Nanobody Substitutions Against a GAD-Related Domain-Containing Protein

The target is a GAD-related domain-containing protein from Gammaproteobacteria, numbered sequentially from the first residue shown: MDEDFAFFLDNFGPAIERNLVPELSIARYKNKLPEQLLDYWSAYGWCGYAGGLLWTVNPHDYDHVLDQWLAATSIHKQDSYHVIARSAFGILYIWGENSGYCLTLNSYISR

The starting binder is a nanobody, numbered the same simple way along its own chain: QVQLVESGGGLVQPGRSLRLSCAASGYNFSFLPVAWYRQAPGKQRELVASILFGILTSYADSVKGRFTISRDNGKNTVYLQMNSLKPEDTAVYYCNVEGTDYWGQGTQVTVSS

A model of the two together, with the target as the first chain:
């Protein structure tokens, strides 16, 4: 277990509402998402942290929303993108396979 | 109850470095989506850098390659390392937990010869 993550859990309580991550899902995203994120999936599943303020998610569940958003923009041809987290307030956090953590989707808070 | 405190600002010459800190009391924010913003006089507040899960980082184009957002191992603190500072970086810098009203009071950074 990552010592920094163990420290976080000790101070905010355990991960909540855990969904097991199938090994096929880990394999699907190997080399596409950061290894440490996949380690969190293996250790804790897709779940809520900090009392439900931040959630890890199955990226596949958001592919349709992300595809629709990307089709409305010019960035869809620049990288392969995945939703990796959501907030309690509807913010989606997006990872690009080559560009890293670079985008959020926030239809309720965007300017 | 919950307070964010920015520190580390100051007056520096162009080309020099500063490290800003964002610390919280009473609540561990280090894995939450934390962002640094800045506001120059007469300008709108702008996003500078953000960090998610303590490891995933994003930057405004104007600071890429010069600024680094990070967190302290085992501490409830987020940092902004600012290298190769330019007069255009002069602003009050604020940290925020994204999606909340949790803001710090700001720390002044002035880059001037």
């Amino acid at each position: 277990m990552d010592e920094d993550f163990a420290f976080f859990l000790d101070n905010f309580g355990p991960a909540i509402e855990r969904n097991l991550v199938p090994e096929l899902s880990i394999a699907r995203y190997k080399n596409k998402l950061p290894e440490q994120l996949l380690d969190y999936w293996s250790a804790y599943g897709w779940c809520g942290y900090a009392g439900g303020l931040l959630w890890t998610v199955n990226p596949h569940d958001y592919d349709h929303v992300l595809d629709q958003w990307l089709a409305a923009t010019s960035i869809h041809k620049q990288d392969s993108y995945h939703v990796i987290a959501r907030s309690a307030f509807g913010i989606l956090y997006i990872w690009g396979e080559n560009s890293g953590y670079c985008l959020t989707l926030n239809s309720y808070i965007s300017r | 109850q919950v307070q964010l405190v920015e520190s580390g600002g100051g007056l520096v010459q162009p080309g020099r470095s500063l490290r800003l800190s964002c610390a919280a009391s009473g609540y561990n924010f280090s894995f939450l989506p934390v962002a640094w913003y800045r506001q120059a006089p007469g300008k709108q507040r702008e996003l500078v850098a953000s960090i998610l899960f303590g490891i995933l980082t994003s930057y405004a184009d104007s600071v890429k390659g010069r600024f680094t957002i990070s967190r302290d191992n085992g501490k409830n603190t987020v940092y902004l390392q600012m290298n190769s500072l330019k007069p255009e970086d002069t602003a009050v810098y604020y940290c925020n937990v994204e999606g909340t009203d949790y803001w710090g009071q700001g720390t002044q950074v002035t880059v001037s010869s």

Every structure, contact and ranking below is computed, and no laboratory measurement stands behind any of them.

1. What happens if two binding-loop residues change together, P33I in CDR1 and S50N in CDR2? In the starting design, the binder's P33 rests against the target's L54 and Y93, while S50 makes only slight contact with the target's Y101. Isoleucine keeps position 33 nonpolar; asparagine makes position 50 larger. Prediction: the pair is disfavored by the calculation, and the best design so far stays as it was. The binder is no longer placed with confidence, so there are no new contacts to read. Because the substitutions came together, neither can be singled out.

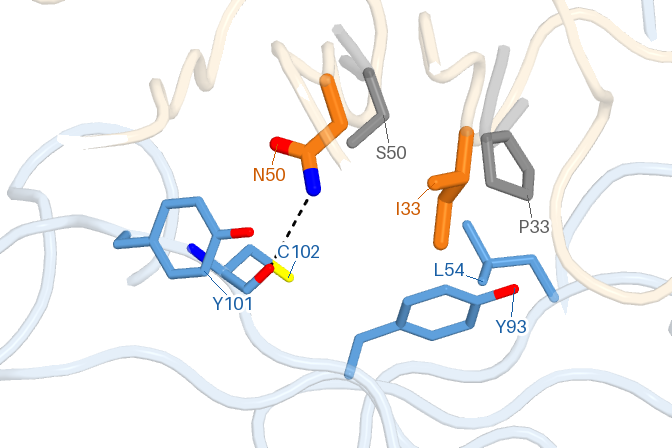
Close-up of P33I and S50N, with the old side chains gray, the new ones orange and the target's L54, Y93, Y101 and C102 blue. In every panel, a dashed line is a polar contact in that particular model; the description keeps to bonds found in a majority of the models.

2. How much does one carbon matter in CDR3? The substitution is E98D, which shortens the side chain but keeps its negative charge. The binder's E98 has only a light touch on the target's Y93. Prediction: E98D is neither favored nor disfavored by the calculation, and E98 stays. D98 grazes Y93, Y101 and T104, all lightly. Elsewhere, the binder's I55 gains contact with the target's Y40, while N73 lets go of D4. The unchanged charge may be why so little happens.

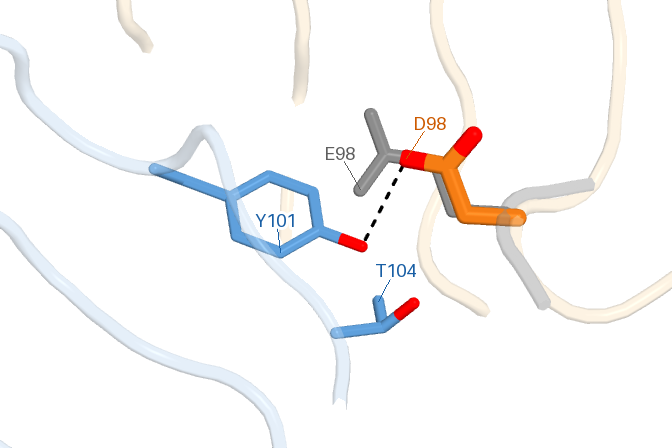
Close-up of E98D, with the old binder laid onto the new pose and the target's Y101 and T104 drawn.

3. Can three substitutions be absorbed at once: Y27R and L32W in CDR1, with L56I in CDR2? The binder's Y27 sits against the target's F12, L32 lightly meets A50 and L53, and L56 lies against P34, W95 and Y101. Prediction: the calculation sees no real difference, so none of the three is kept. R27 loses its contact, yet W32 settles against L53, S87 and F89, and I56 keeps P34 and W95 while trading Y101 for L37. The whole pose shifts, and L52 gives up L54 and Y93. Gains and losses may offset each other, but the contacts don't settle which substitution helps or hurts.

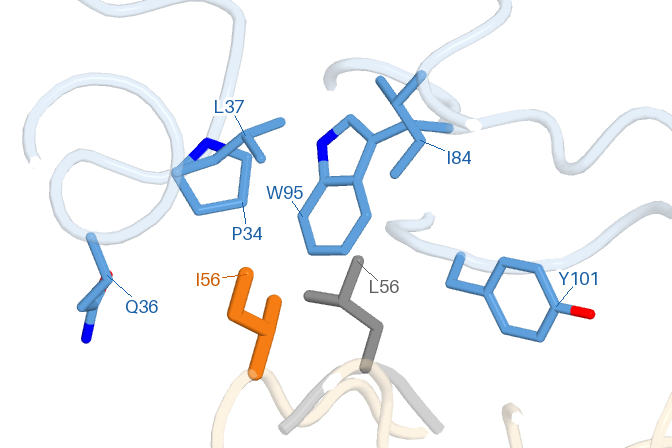
Close-up of L56I, with the target's P34, Q36, L37, I84, W95 and Y101 drawn.

4. What if CDR1 takes an aromatic ring and CDR3 becomes stiffer and greasier? The substitutions are P33Y, G99P and T100L. The binder's P33 touches the target's L54 and Y93, G99 just reaches F89 and I91, and T100 has no lasting contact. Prediction: the trio is favored by the calculation, and Y33, P99 and L100 are carried forward. Y33 now lies against Y93 and T104, P99 against L53, L54, S87 and F89, and L100 against F89. The side chain of the binder's S58 also forms a hydrogen bond to the backbone of C102. The added nonpolar contact in CDR3 is a likely contributor, though the three shares can't be separated.

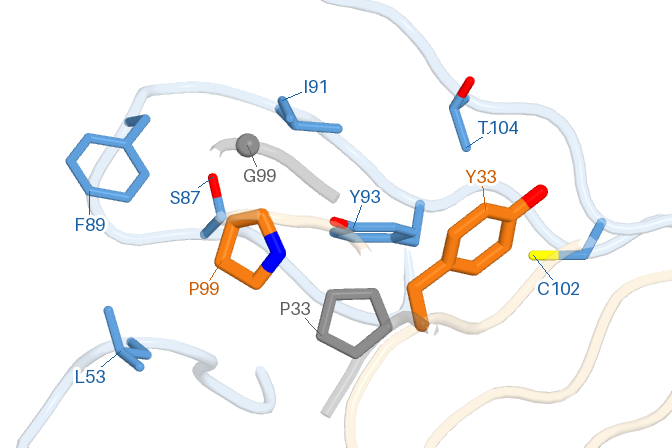
Close-up of P33Y and G99P, with the target's L53, S87, F89, I91, Y93, C102 and T104 drawn.

5. Is a bigger ring in CDR2 an improvement? This round joins F53W to Y27H in CDR1. In the best design so far, the binder's F53 is nestled against the target's L54, T56 and A85, and Y27 meets F12. Prediction: the pair is disfavored by the calculation, and both old residues remain. W53 keeps all its partners and adds L37, but H27 loses F12. Contacts also disappear at a distance: L32 and P99 each leave L54, and L52 leaves Y93. Tryptophan's extra bulk may disturb its neighbors, although the histidine could equally be to blame.

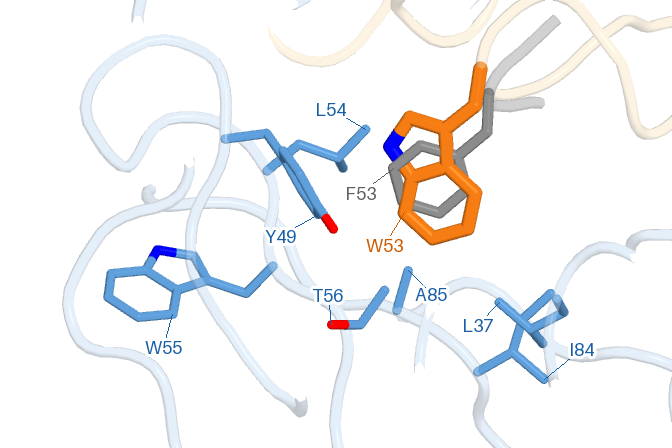
Close-up of F53W, with the target's L37, Y49, L54, W55, T56, I84 and A85 drawn.

6. What does a negative charge do at the end of CDR2? The substitution is S58D, on its own. The binder's small S58 lies against the target's Y101 and C102, and its side chain makes a hydrogen bond to the backbone of C102. Prediction: S58D is disfavored by the calculation, so S58 stays. D58 still meets Y101 but loses both the contact and the hydrogen bond at C102, and P99 slips away from L54. The lost hydrogen bond is a plausible reason, with the added charge and size perhaps sharing in it.

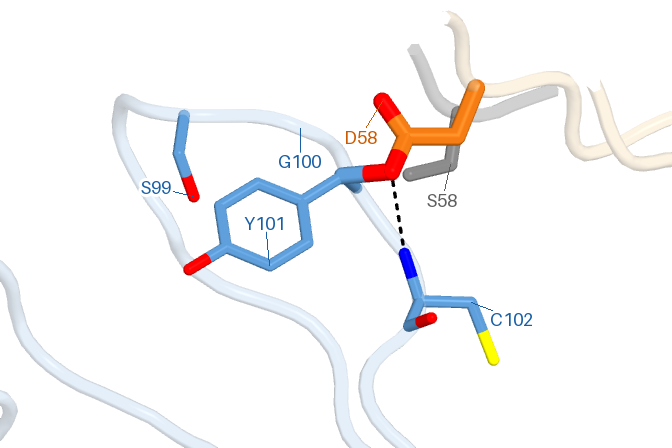
Close-up of S58D, with the target's S99, G100, Y101 and C102 drawn.

7. Can two nonpolar contacts be exchanged for more polar ones? The substitutions are F31H in CDR1 and L52K in CDR2. The binder's F31 sits against the target's F5 and F8, and L52 against I84 and Y93. Prediction: this pair is strongly disfavored by the calculation, and F31 and L52 are retained. The modelled complex loses its confident placement. A positive charge set beside I84 is a likely cost, but F31H came along too, so the damage can't be divided.

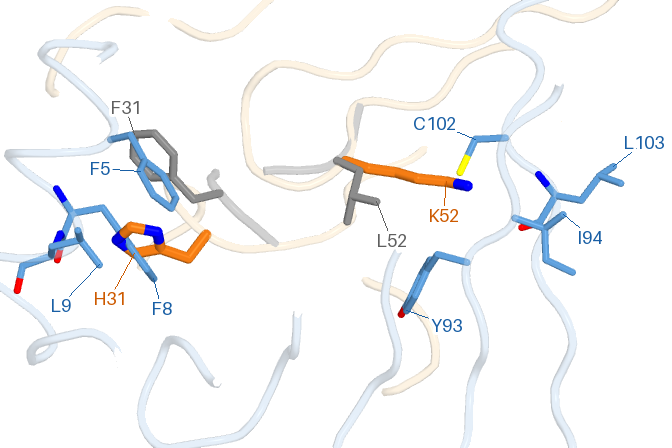
Close-up of F31H and L52K, with the variant laid onto the earlier design's pose and the target's F5, F8, L9, Y93, I94, C102 and L103 drawn.

8. What follows if positions 33, 99 and 100 all change again? The round tries Y33L, P99G and L100E. The binder's Y33 lies against the target's Y93 and T104, P99 against L53, L54, S87 and F89, and L100 against F89. Prediction: the calculation disfavors the set, and Y33, P99 and L100 stay in place. No dependable arrangement emerges from which to read new contacts. Glycine has no side chain to cover L53 or F89, and glutamate brings a charge close to F89; either could matter, and the round doesn't say which does.

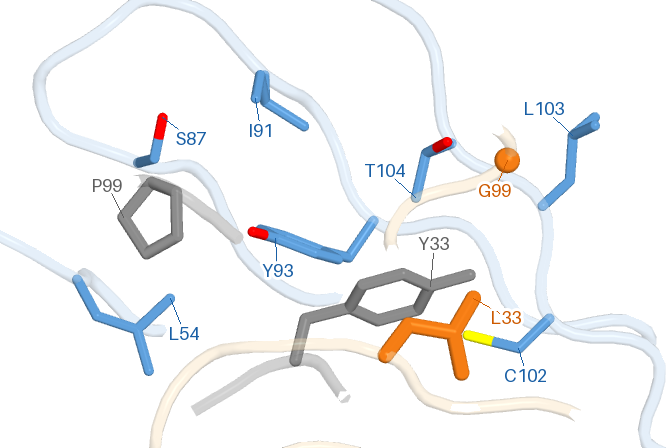
Close-up of Y33L and P99G, with the target's L54, S87, I91, Y93, C102, L103 and T104 drawn.

9. Would different nonpolar residues serve CDR3 as well, while CDR2 takes a charge? The substitutions are P99L, L100A and I55E. The binder's P99 and L100 have the partners just described, and I55 rests against the target's Q36 and Y40. Prediction: strongly disfavored by the calculation, so I55, P99 and L100 are all kept. Once more the interface can't be placed reliably. E55 exchanges a nonpolar side chain for a charged one and A100 is smaller than leucine, but the blame remains shared among all three.

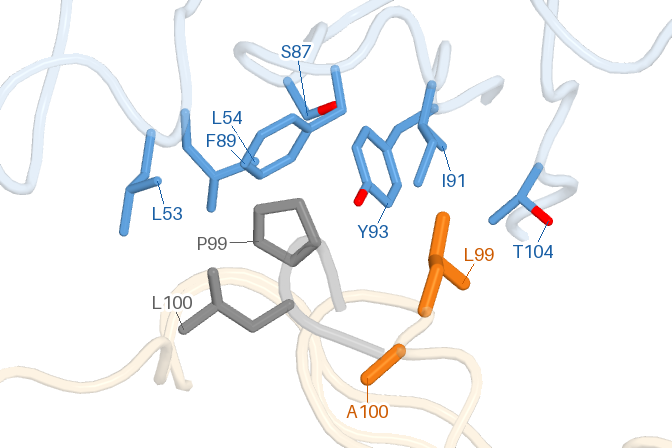
Close-up of P99L and L100A, with the variant laid onto the earlier design's pose and the target's L53, L54, S87, F89, I91, Y93 and T104 drawn.

10. Does position 52 accept a ring? Here L52Y in CDR2 is joined by F31H and Y33Q in CDR1. The binder's L52 touches the target's I84 and Y93, F31 touches F5 and F8, and Y33 touches Y93 and T104. Prediction: the calculation strongly disfavors the combination, leaving the best design so far unchanged. With no trustworthy pose, the contacts can't explain the result. Tyrosine is larger and more polar than leucine, which may count against it at position 52, but three substitutions moved together.

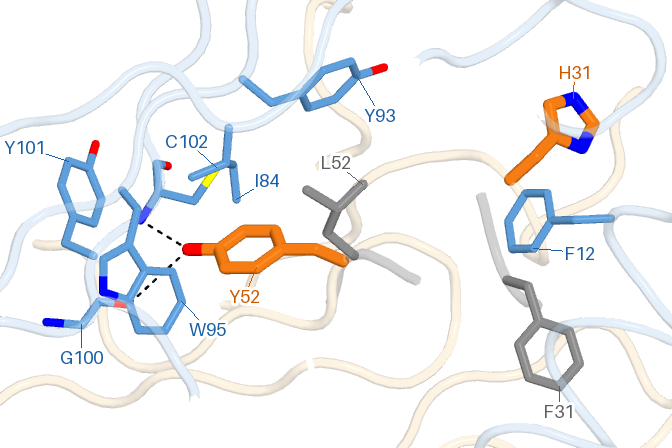
Close-up of L52Y and F31H, with the target's F12, I84, Y93, W95, G100, Y101 and C102 drawn.

11. What if position 31 takes a long, positively charged side chain? F31K arrives with F29I, also in CDR1, and with E98D in CDR3. The binder's F31 lies against the target's F5 and F8, F29 has no lasting contact with the target, and E98 lightly meets I91 and Y93. Prediction: the set is favored by the calculation, and I29, K31 and D98 are carried forward. K31 leaves the phenylalanines, forms a hydrogen bond with Y40 and lies along Y49. D98 forms a hydrogen bond with Y93, and the side chain of Y27 makes one to the backbone of A50. I29 still touches nothing on the target. These new polar contacts probably help, but the credit belongs to the group.

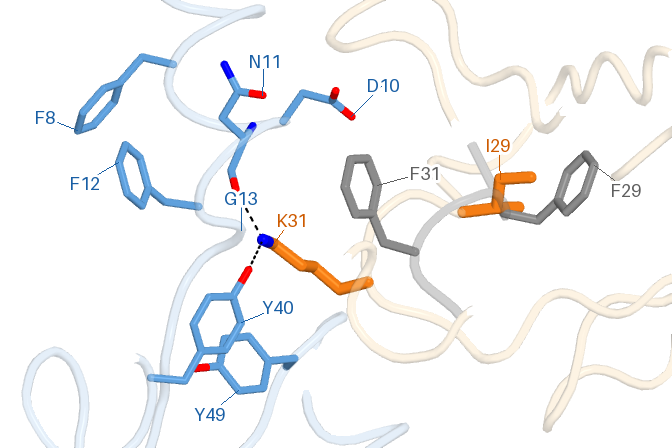
Close-up of F31K and F29I, with the target's F8, D10, N11, F12, G13, Y40 and Y49 drawn.

12. Can a lysine also replace the proline in CDR3? The only substitution is P99K. The binder's P99 sits against the target's L53, S87 and F89. Prediction: P99K is strongly disfavored by the calculation, and P99 stays. The confident pose is gone. This time one substitution carries the whole effect, and a likely reason is that a long, charged side chain suits the nonpolar surroundings of L53 and F89 poorly.

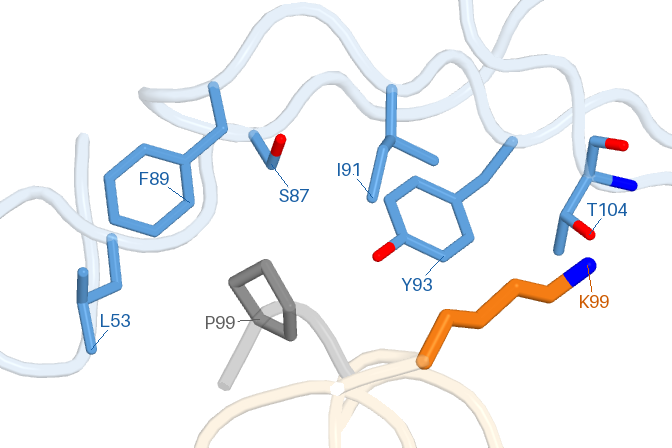
Close-up of P99K, with the variant laid onto the earlier design's pose and the target's L53, S87, F89, I91, Y93 and T104 drawn.

13. Must position 53 in CDR2 be nonpolar? F53Q tests this alone. The binder's F53 now touches the target's Y49 as well as L54, T56 and A85. Prediction: the substitution is strongly disfavored by the calculation, so F53 remains. The model can't settle on an interface. Glutamine's polar end probably pays a price beside L54 and A85, where phenylalanine offered only nonpolar surface.

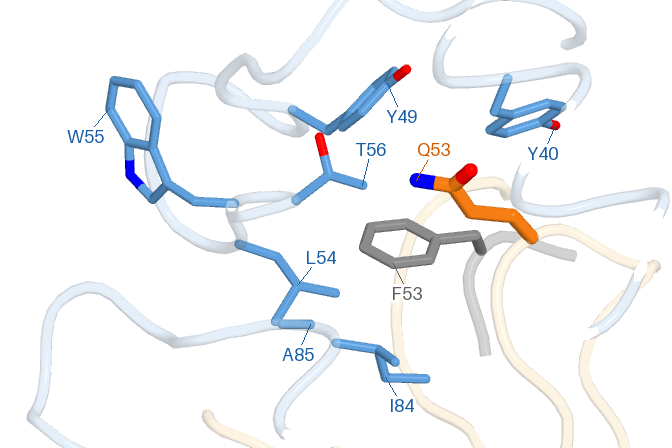
Close-up of F53Q, with the variant laid onto the earlier design's pose and the target's Y40, Y49, L54, W55, T56, I84 and A85 drawn.

14. What if two small serines become large? The substitutions are S30Y in CDR1 and S58R in CDR2. The binder's S30 only skims the target's D10. S58 is busier: it lies against Y101 and C102, and its side chain hydrogen-bonds to the backbone of G100 and C102. Prediction: the calculation strongly disfavors the pair, and both serines are kept. No reliable pose is left to inspect. Arginine is far larger than serine and may not fit where S58 did, but S30Y can't be cleared from this round.

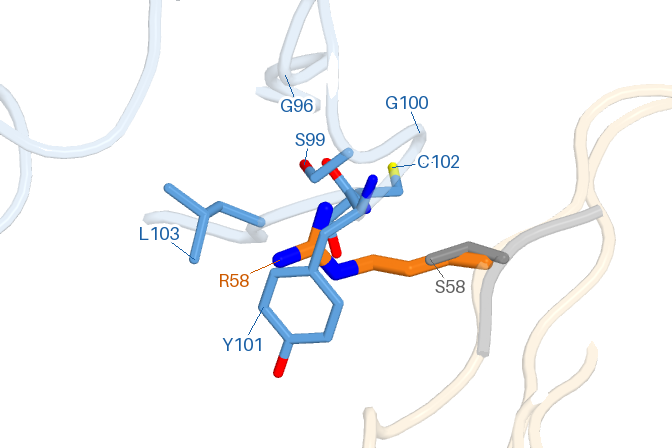
Close-up of S58R, with the variant laid onto the earlier design's pose and the target's G96, S99, G100, Y101, C102 and L103 drawn.

15. And if position 30 changes by itself, to histidine? The substitution is S30H, and the binder's S30 still has just its faint contact with the target's D10. Prediction: S30H is neither favored nor disfavored by the calculation, and serine stays. H30 finds no lasting partner. Since so little contact was at stake, a small effect is unsurprising. This shows tolerance for histidine, not for the tyrosine of the previous round.

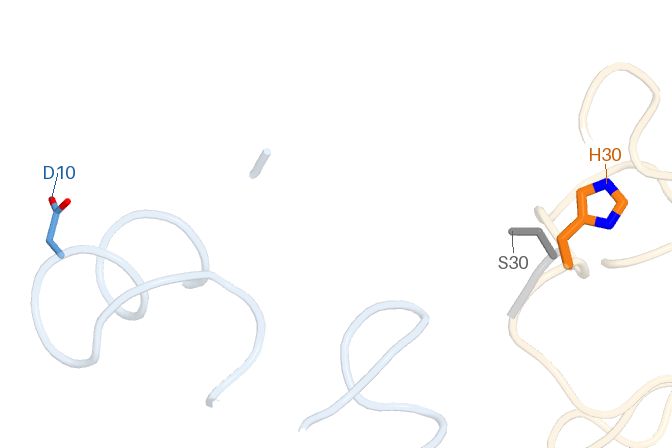
Close-up of S30H, with the target's D10 drawn.

16. Does position 53 need a ring, or only a nonpolar side chain? F53L keeps the nonpolar character and removes the ring. The binder's F53 touches the target's Y49, L54, T56 and A85. Prediction: F53L is favored by the calculation, and L53 is carried forward. L53 holds on to Y49, L54 and T56, gives up A85, and makes a hydrogen bond to Y40 through its own backbone. Nearby, L52 regains L54, and the framework residue D61 forms a hydrogen bond with Y101, while P99 loses L53 of the target. Leucine's smaller size may let the surrounding residues settle better.

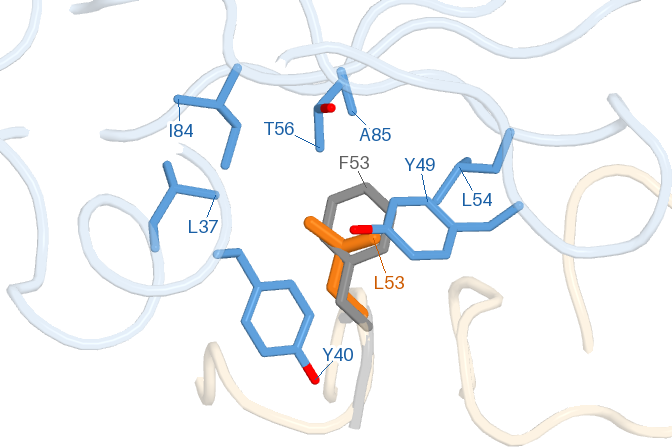
Close-up of F53L, with the target's L37, Y40, Y49, L54, T56, I84 and A85 drawn.

17. Can a charged residue work at position 33? Y33K in CDR1 is tried with N96F in CDR3. The binder's Y33 lies against the target's Y93 and T104, and N96 has no lasting contact with the target. Prediction: the pair is favored by the calculation, and K33 and F96 are carried forward. K33 stays against Y93, trades T104 for C102, and its side chain forms a hydrogen bond to the C102 backbone. D98 now also lies against Y93. F96 still doesn't touch the target, so any contribution it makes isn't visible in the contacts. The new hydrogen bond is a reasonable partial explanation.

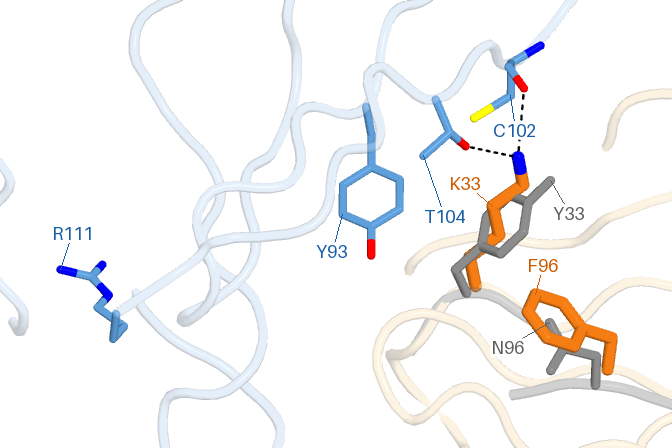
Close-up of Y33K and N96F, with the target's Y93, C102, T104 and R111 drawn.

18. What does a negative charge do at position 53? The substitution is L53D, alone. The binder's L53 rests against the target's Y49, L54 and T56, and its backbone hydrogen-bonds to Y40. Prediction: L53D is strongly disfavored by the calculation, and L53 stays. The modelled interface is no longer confidently placed. A charged side chain beside L54 is the likely problem, in keeping with the result for glutamine at the same position.

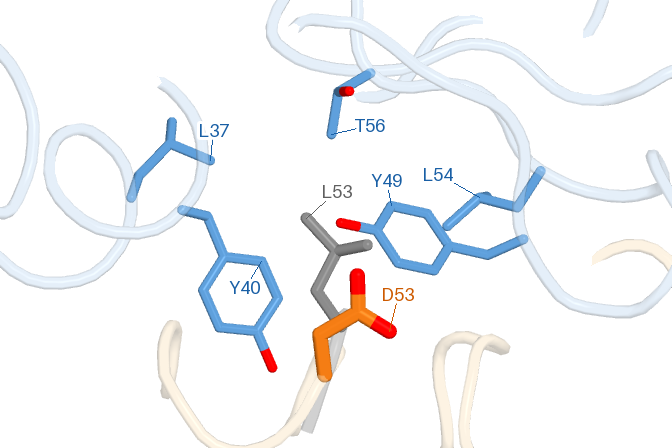
Close-up of L53D, with the variant laid onto the earlier design's pose and the target's L37, Y40, Y49, L54 and T56 drawn.

The best design overall is the one reached in round 17. It differs from the start by F29I, F31K, P33K, F53L, N96F, E98D, G99P and T100L, and the calculation favors it strongly over the starting design: QVQLVESGGGLVQPGRSLRLSCAASGYNISKLKVAWYRQAPGKQRELVASILLGILTSYADSVKGRFTISRDNGKNTVYLQMNSLKPEDTAVYYCFVDPLDYWGQGTQVTVSS

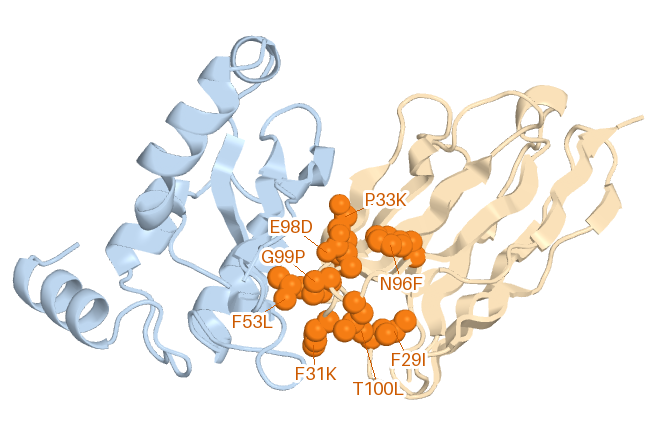
The whole final complex, with the target pale blue, the binder pale orange and the side chains that differ from the start shown as orange spheres.

What does this target want from a binder? The predictions favor a nonpolar core with polar contacts placed around it.

The clearest lesson is at position 53, facing the target's Y49, L54 and T56. Leucine is favored over phenylalanine, while glutamine and aspartate, each tested alone, are strongly disfavored. Tryptophan appeared only in a disfavored pair, so its own effect is uncertain. Position 99, near S87 and F89, favors a compact proline. Lysine alone is strongly disfavored there, and the rounds with glycine or leucine also fared poorly, though in company.

Nonpolar residues also look sensible at 52, against L54, I84 and Y93, and at 55, against Q36 and Y40. At 100, leucine came in with a favored group, and the groups replacing it with glutamate or alanine were disfavored. The evidence at these three positions is all from combined substitutions.

Position 58 favors a small side chain that can hydrogen-bond to the backbone of G100 and C102. Aspartate alone is disfavored, and arginine failed in a pair.

Polar reach is predicted to pay in particular places: lysine at 31 toward Y40 and Y49, lysine at 33 toward Y93 and the C102 backbone, and aspartate at 98 toward Y93. All three arrived in favored groups, and E98D alone, in the starting design, changed nothing. So charge isn't ruled out here; it needs a partner.

The predictions therefore advise against putting charge or polarity at 53, a long charged side chain at 99, or bulk at 58. They also suggest testing substitutions singly wherever a group has left the cause unclear.